The target is a DUF4180 domain-containing protein from Bacteroidota.

Target sequence: MEIQFEFYENGETKVAELLSRTLIHSAAEMLDIMMGAYYQGASSLIIHQGHLSGSFFDLKTGVAGDILQKFSTYRMRLAIIGKFDNFSSKSLADFIRESNKFGRINFCGNIEEARLALSK

Starting minibinder sequence: MKISEKEFEELVERVLENVEEMSREEVERAVKAIRAYVRQHPSPRSMVRLAKVYSKLAEYDEYLDILQ

Backbone model:
């Protein structure tokens, strides 16, 4: 299956938005997508909540932490567009808050918020 | 390579603030200990602290192999 991106110029940075309807189950699968965007010149990636399997949002699986480490290693930033105010887990809410504060992985409500987060 | 929460925080701060004063062996030991702590105590805070360490070390070509 071909992975397709839409690219945005965000000041001096290039941002890739994942267009393909793929489901990412692991840090290894995310790395493949991240590197695809990286080799096309992007320093940031935008995905949608629906691109992520439920395992990402269950912190005890380790998937979110592993993905955070990959983006940190490669100095890429990620924005995830979705609805995050309905999550009842205290651990997930804490992770979203800490992650948004750090800015490596950003949880945003729409494309405008995502592009703003990635411009910082 | 089991460390306390206090030792974890001290190692993290040393890498973030003083990595240029550390030998390669010291950096390798610190990263190994920090990773082990986060594996044993996986929390939003500990995971983000490890990611900050990785972001810092990724600024240095000589340490990229440690992060792989």
């Amino acid at each position: 299956m071909e992975i397709q991106f839409e690219f945005y110029e965000n000041g001096e940075t290039k941002v890739a938005e994942l267009l393909s309807r793929t489901l990412i189950h692991s840090a290894a699968e995310m790395l493949d997508i991240m590197m695809g965007a990286y080799y096309q010149g992007a320093s940031s990636l935008i995905i949608h909540q629906g691109h992520l399997s439920g395992s990402f949002f269950d912190l005890k699986t380790g998937v979110a932490g592993d993905i955070l480490q990959k983006f940190s290693t490669y100095r890429m930033r990620l924005a995830i567009i979705g609805k995050f105010d309905n999550f009842s887990s205290k651990s997930l809410a804490d992770f979203i808050r800490e992650s948004n504060k750090f800015g490596r992985i950003n949880f945003c409500g729409n494309i405008e918020e995502a592009r703003l987060a990635l411009s910082k | 390579m089991k460390i306390s929460e206090k030792e974890f925080e001290e190692l993290v701060e040393r890498v973030l603030e003083n990595v240029e004063e550390m030998s390669r062996e010291e950096v390798e030991r610190a990263v190994k200990a920090i990773r082990a702590y986060v594996r044993q105590h996986p929390s939003p805070r500990s995971m983000v602290r490890l990611a900050k360490v990785y972001s810092k070390l990724a600024e240095y070509d000589e340490y990229l192999d440690i992060l792989q």

All structures and outcomes here come from computational prediction, and none has been tested experimentally.

The first mutant is M47P+S55A, and its predicted engagement of the target falls far below that of the starting design, our initial template. Both sites lie on the binder's third helix. M47 rests against target L59 and F95, whereas proline only grazes target G65 and L68, and alanine cannot make the hydrogen bond from S55 to target R104. Proline may also distort the helix, so either mutation could be responsible.

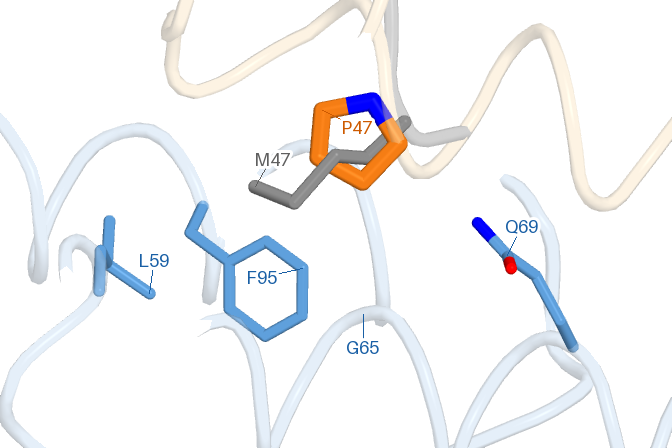
M47P beside target L59, G65, Q69 and F95, with the old side chain gray, the new one orange and target residues blue. Only one of the repeated predictions is pictured each time, with dashes for its possible hydrogen bonds; some don't hold up in repeat predictions, and the text doesn't count them.

Against the template, Y54H+A58I is predicted to make a much poorer binder. Farther along the same helix, Y54 lies against target Q69, and A58 against target T73 and R75. The mutant cannot be placed reliably, so any explanation is tentative: histidine offers less surface than tyrosine, and branched isoleucine may crowd a spot that suits alanine.

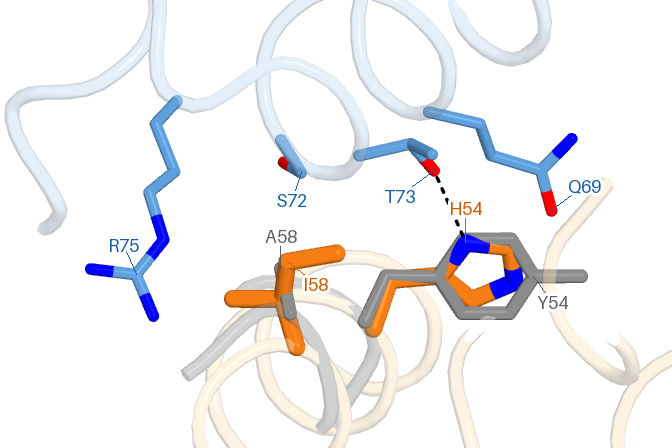
Y54H and A58I with target Q69, S72, T73 and R75.

It would seem that V48I+K52G raises predicted affinity. Isoleucine keeps the valine's contacts with target E98 and F102 and also reaches S99, while glycine largely gives up the lysine's contact with F102. The backbone at binder M47 and A51 now hydrogen bonds to target Q69, and A51 releases target S72. Perhaps more bulk at 48 and less at 52 let the helix seat more snugly, though the two effects cannot be separated. This becomes the template.

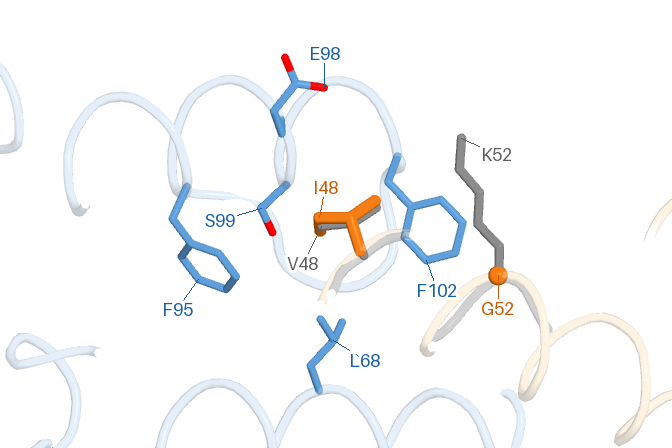
V48I and K52G with target L68, F95, E98, S99 and F102.

The binder bearing G52L+S55E is expected to hold the target far more weakly than the template. Locally it looks attractive: both new side chains touch target F102, and the glutamate forms a salt bridge with target R104 and a hydrogen bond to S72. But binder I48 loses target S99, and binder A58 loses target R75. The added bulk may prop the helix away from its neighboring contacts.

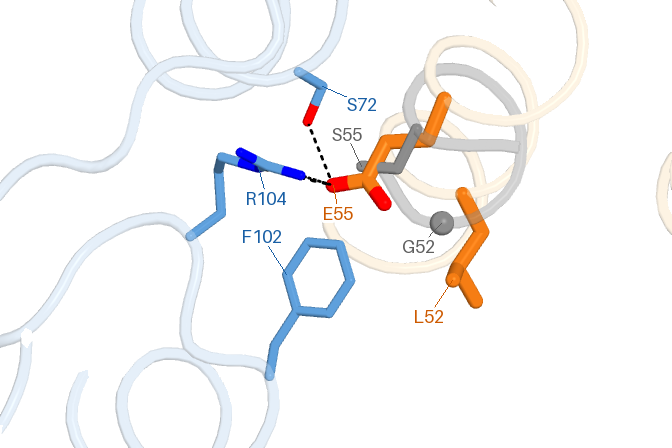
G52L and S55E with target S72, F102 and R104.

With L50K+Q68R, modelled engagement is sharply reduced. In the template, L50 on the third helix leans on target Q69, and the binder's terminal Q68 just brushes target T73 and Y74. The mutant docks differently, with the lysine paired to target E98 and the new arginine hydrogen bonded through backbone to target S91. These polar contacts belong to another arrangement and apparently do not make up for leaving the original one.

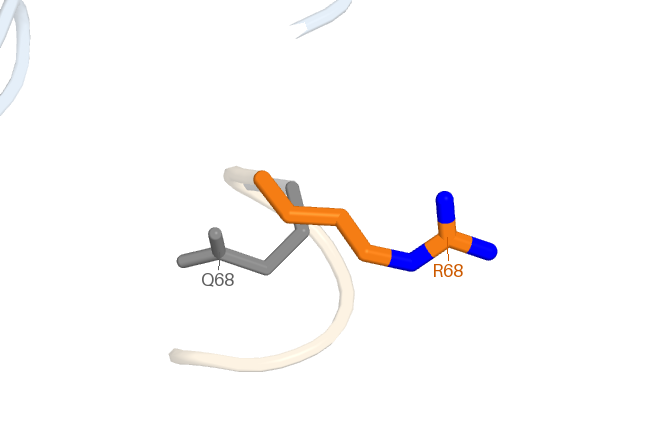
Q68R, with the old binder overlaid on the new pose and no target residue near enough to draw.

A51W+S55H is predicted to leave the binder much weaker than the template. Binder A51 sits against target L68 and F102 in the middle of the interface, with S55 a turn away, bonded to target R104. No dependable pose emerges for the mutant. Two rings probably need more room than this closely fitted stretch provides.

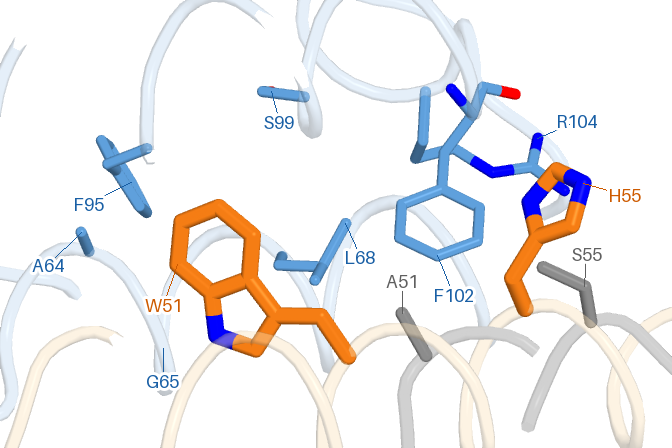
A51W and S55H with target A64, G65, L68, F95, S99, F102 and R104.

L50K+A58Y appears to lower computed affinity greatly. The binder again shifts to a different pose, with K50 forming a salt bridge to target E98, while the tyrosine meets target K60 instead of T73 and R75. Since both L50K mutants move and make the same ion pair, I suspect the lysine encourages the rearrangement, although it is never tried alone.

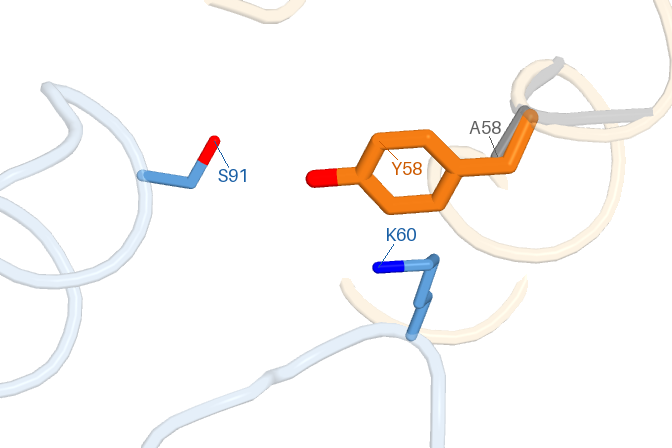
A58Y with target K60 and S91, the old binder overlaid on the new pose.

The P44L+A51E mutant is modelled as binding far less well than the template. Binder P44, at the start of the third helix, nestles against target D94 and F95. The mutant has no trustworthy placement, but a glutamate at 51 would press a charge against the nonpolar target L68 and F102, a plausible cost whatever the leucine does.

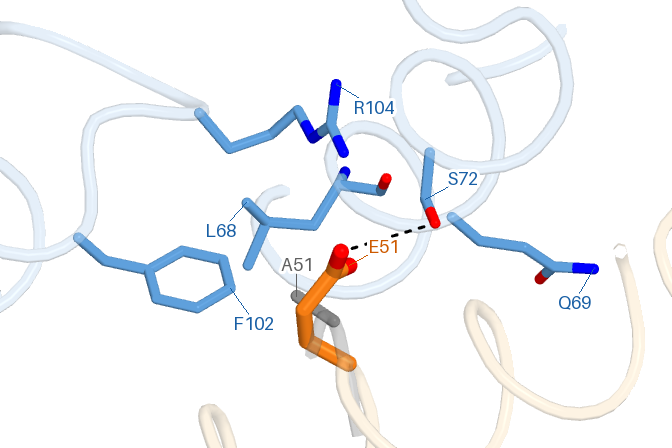
A51E with target L68, Q69, S72, F102 and R104.

For A58F+L67F, predicted engagement drops steeply. Binder A58 and L67, the latter on the fourth helix, both touch target T73 in the template. With phenylalanines at both, the binder's position becomes uncertain. Two rigid rings may be too much to fit around the same threonine.

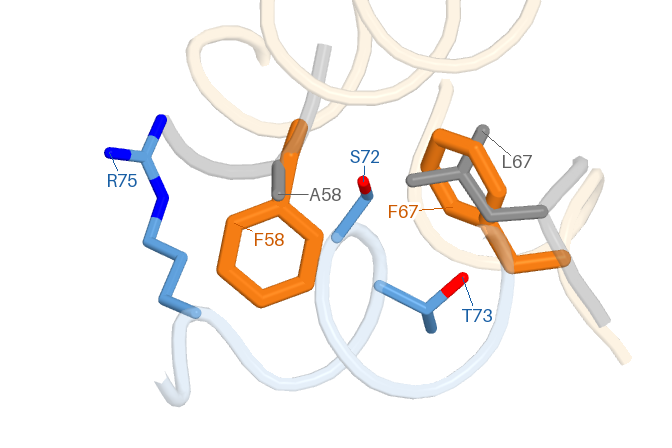
A58F and L67F with target S72, T73 and R75.

Compared with the template, P44A+A51G is predicted to leave binding essentially unchanged. Alanine at 44 still touches target D94 and F95. Glycine at 51 gives up the contacts with target L68 and F102, but its backbone keeps the hydrogen bond to target Q69 and adds one to S72. Closer backbone approach may offset the lost methyl group. Small residues seem acceptable at both sites, and the template stays.

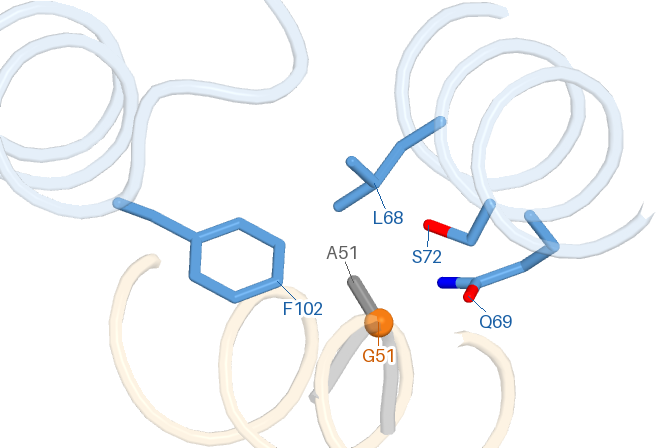
A51G with target L68, Q69, S72 and F102.

It would seem that L67E alone leaves predicted affinity far lower. The leucine touches target T73, and with glutamate there is no reliable pose. That modest contact hardly explains so large an effect. The leucine may also help hold the binder's fourth helix against the rest of its fold, which a charged residue would do poorly.

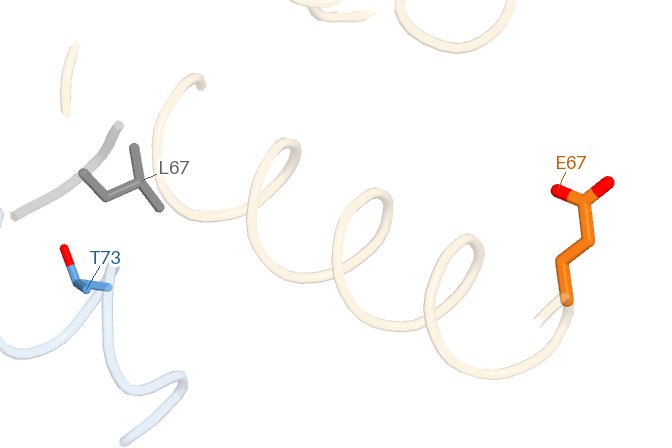
L67E near target T73, with the mutant overlaid on the earlier design's pose.

The binder carrying G52L+Y54F is expected to grip the target less well than the template. Leucine again reaches target F102, and phenylalanine keeps the tyrosine's contact with target Q69, but the backbone hydrogen bond from binder M47 to Q69 disappears. Both G52L mutants lose ground, consistent with a preference for little bulk at 52, though here the missing tyrosine hydroxyl could also matter.

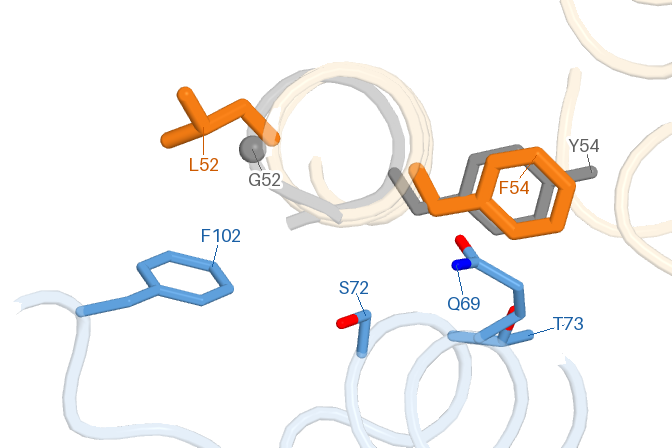
G52L and Y54F with target Q69, S72, T73 and F102.

A58L+E59K strongly reduces modelled engagement. The leucine lies against target R75 and makes a backbone hydrogen bond to it, while the lysine, in the following loop, only skims R75, as the glutamate did. Binder Y54 gains target T73, but binder L67 loses it, and binder M47 and A51 lose their bonds to target Q69. The leucine may shift the helix, and a positive charge near R75 is unlikely to help.

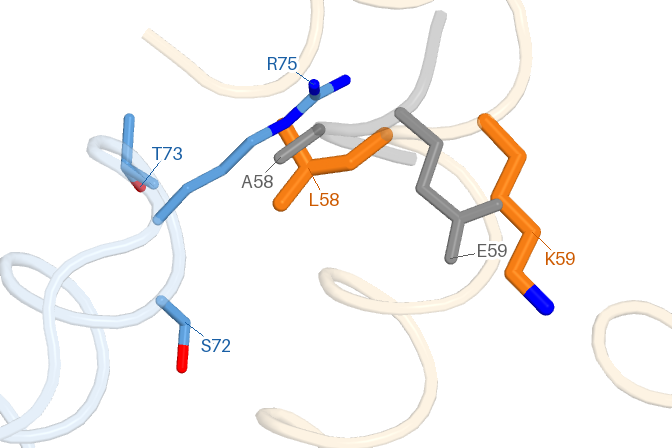
A58L and E59K with target S72, T73 and R75.

Against the template, E59P is predicted to make a better binder. Where the glutamate scarcely reaches target R75, the proline ring settles against it. Proline may also stiffen this loop just beyond the helix. An acid might look like the natural partner for arginine, but a compact surface in actual contact seems to serve better here. E59P joins the template.

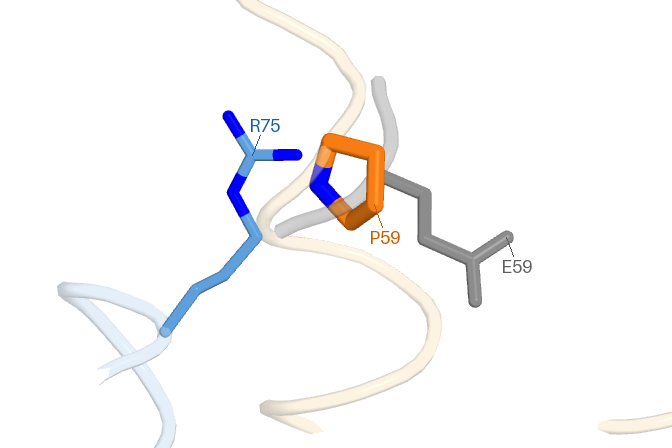
E59P beside target R75.

S55N appears to lower computed affinity. Asparagine keeps the hydrogen bond to target R104, adds one to target S72 and touches F102. However, the backbone bonds from binder M47 and A51 to target Q69 are lost. As this is a single mutation, the cost belongs to position 55, where even a modestly larger side chain may disturb the seating of the helix.

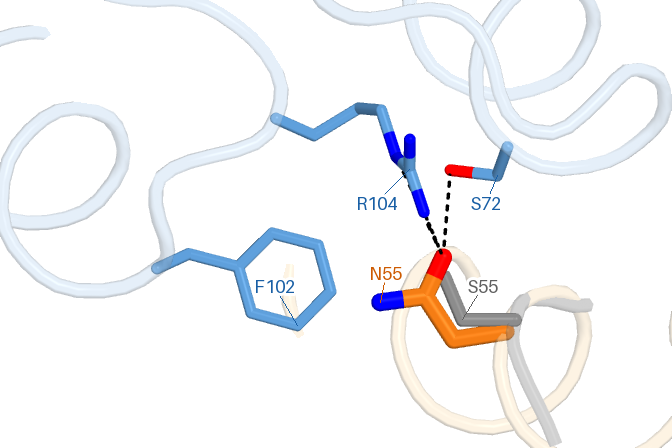
S55N with target S72, F102 and R104.

The A51F+L67F mutant is predicted to hold the target much more weakly than the template. It adopts another pose, with binder F51 against target L68, F95 and S99, and binder F67 carried away from target T73 to K90, S91 and D94. The ring at 51 finds nonpolar partners, but possibly only by displacing the binder. L67F may contribute too.

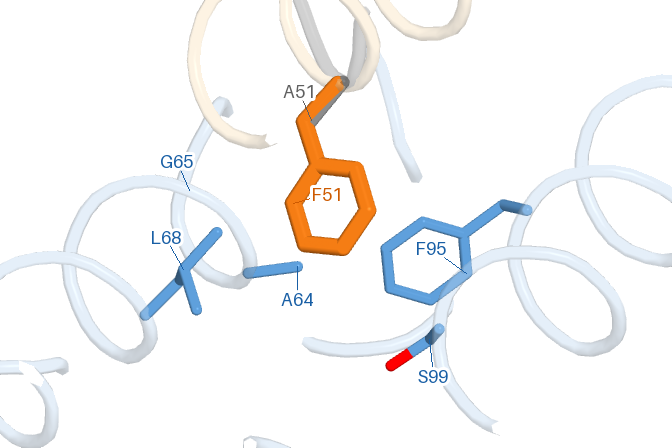
A51F with target A64, G65, L68, F95 and S99, the old binder overlaid on the new pose.

With M47F+Y54W, predicted engagement improves. Phenylalanine occupies the methionine's patch on target L59, G65 and F95, and tryptophan extends from target Q69 onto T73. Binder P42 now meets target K60, and binder Q68 gains a backbone hydrogen bond to target K70. The backbone bonds to target Q69 vanish, as does the contact of binder L67 with T73, so these are not indispensable. Broader aromatic surfaces probably compensate, though neither ring can be credited alone. Both enter the template.

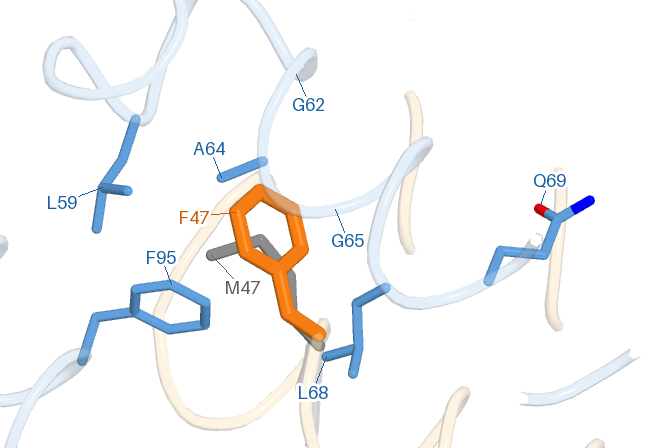
M47F with target L59, G62, A64, G65, L68, Q69 and F95.

F47I+W54E is predicted to leave the binder far poorer than the template. Isoleucine retains target L59 and F95 but misses G65, and glutamate retains target Q69 but misses T73. Binder I48 picks up target F95, yet binder P42, L50 and Q68 lose their contacts with target K60, Q69 and K70, respectively. Removing both rings seems to loosen the interface well beyond the mutated sites.

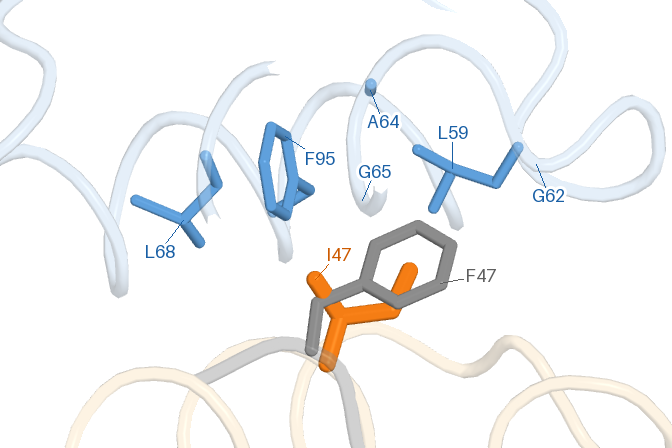
F47I with target L59, G62, A64, G65, L68 and F95.

The best design overall therefore carries M47F+V48I+K52G+Y54W+E59P. It is predicted to bind far better than the starting design, and its interface is modelled with confidence.

Final sequence: MKISEKEFEELVERVLENVEEMSREEVERAVKAIRAYVRQHPSPRSFIRLAGVWSKLAPYDEYLDILQ

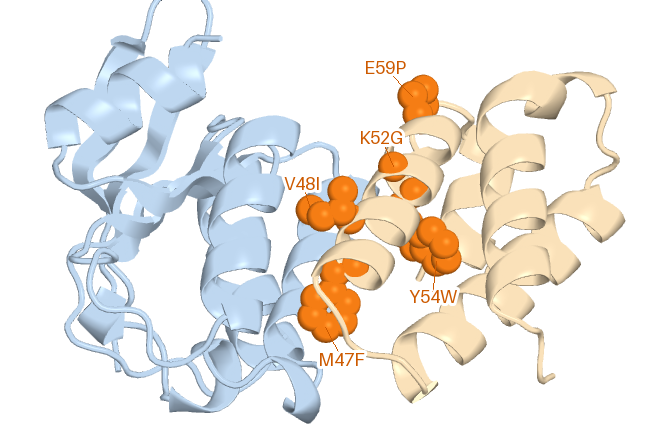
The final complex, with the target pale blue, the binder pale orange and side chains that differ from the start as orange spheres.

The predictions favor a binder that lays its third helix close against this target, with bulk in selected places. At binder 47 they favor phenylalanine over target L59, G65 and F95; at 48, isoleucine against target E98, S99 and F102; and at 54, tryptophan across target Q69 and T73, supported by leucine at 50 on Q69. These gains came in pairs of mutations, so their individual shares are uncertain.

Between those side chains, the predictions favor small residues: alanine or glycine at binder 51, facing target L68 and F102; glycine at 52; serine at 55, hydrogen bonded to target R104; and alanine at 58, against target T73 and R75. At the edges, proline or alanine suits binder 44 beside target D94 and F95, and proline suits binder 59 against target R75. Leucine is worth keeping at binder 67, as is glutamine at 68, which in the final model hydrogen bonds to target K70 and Y74.

The things to avoid, by these predictions, are larger side chains at binder 51, 52, 55 and 58, charges at 50, 51, 54 and 67, and proline within the helix at 47. An added salt bridge or hydrogen bond is no assurance of improvement when the rest of the helix loses its fit.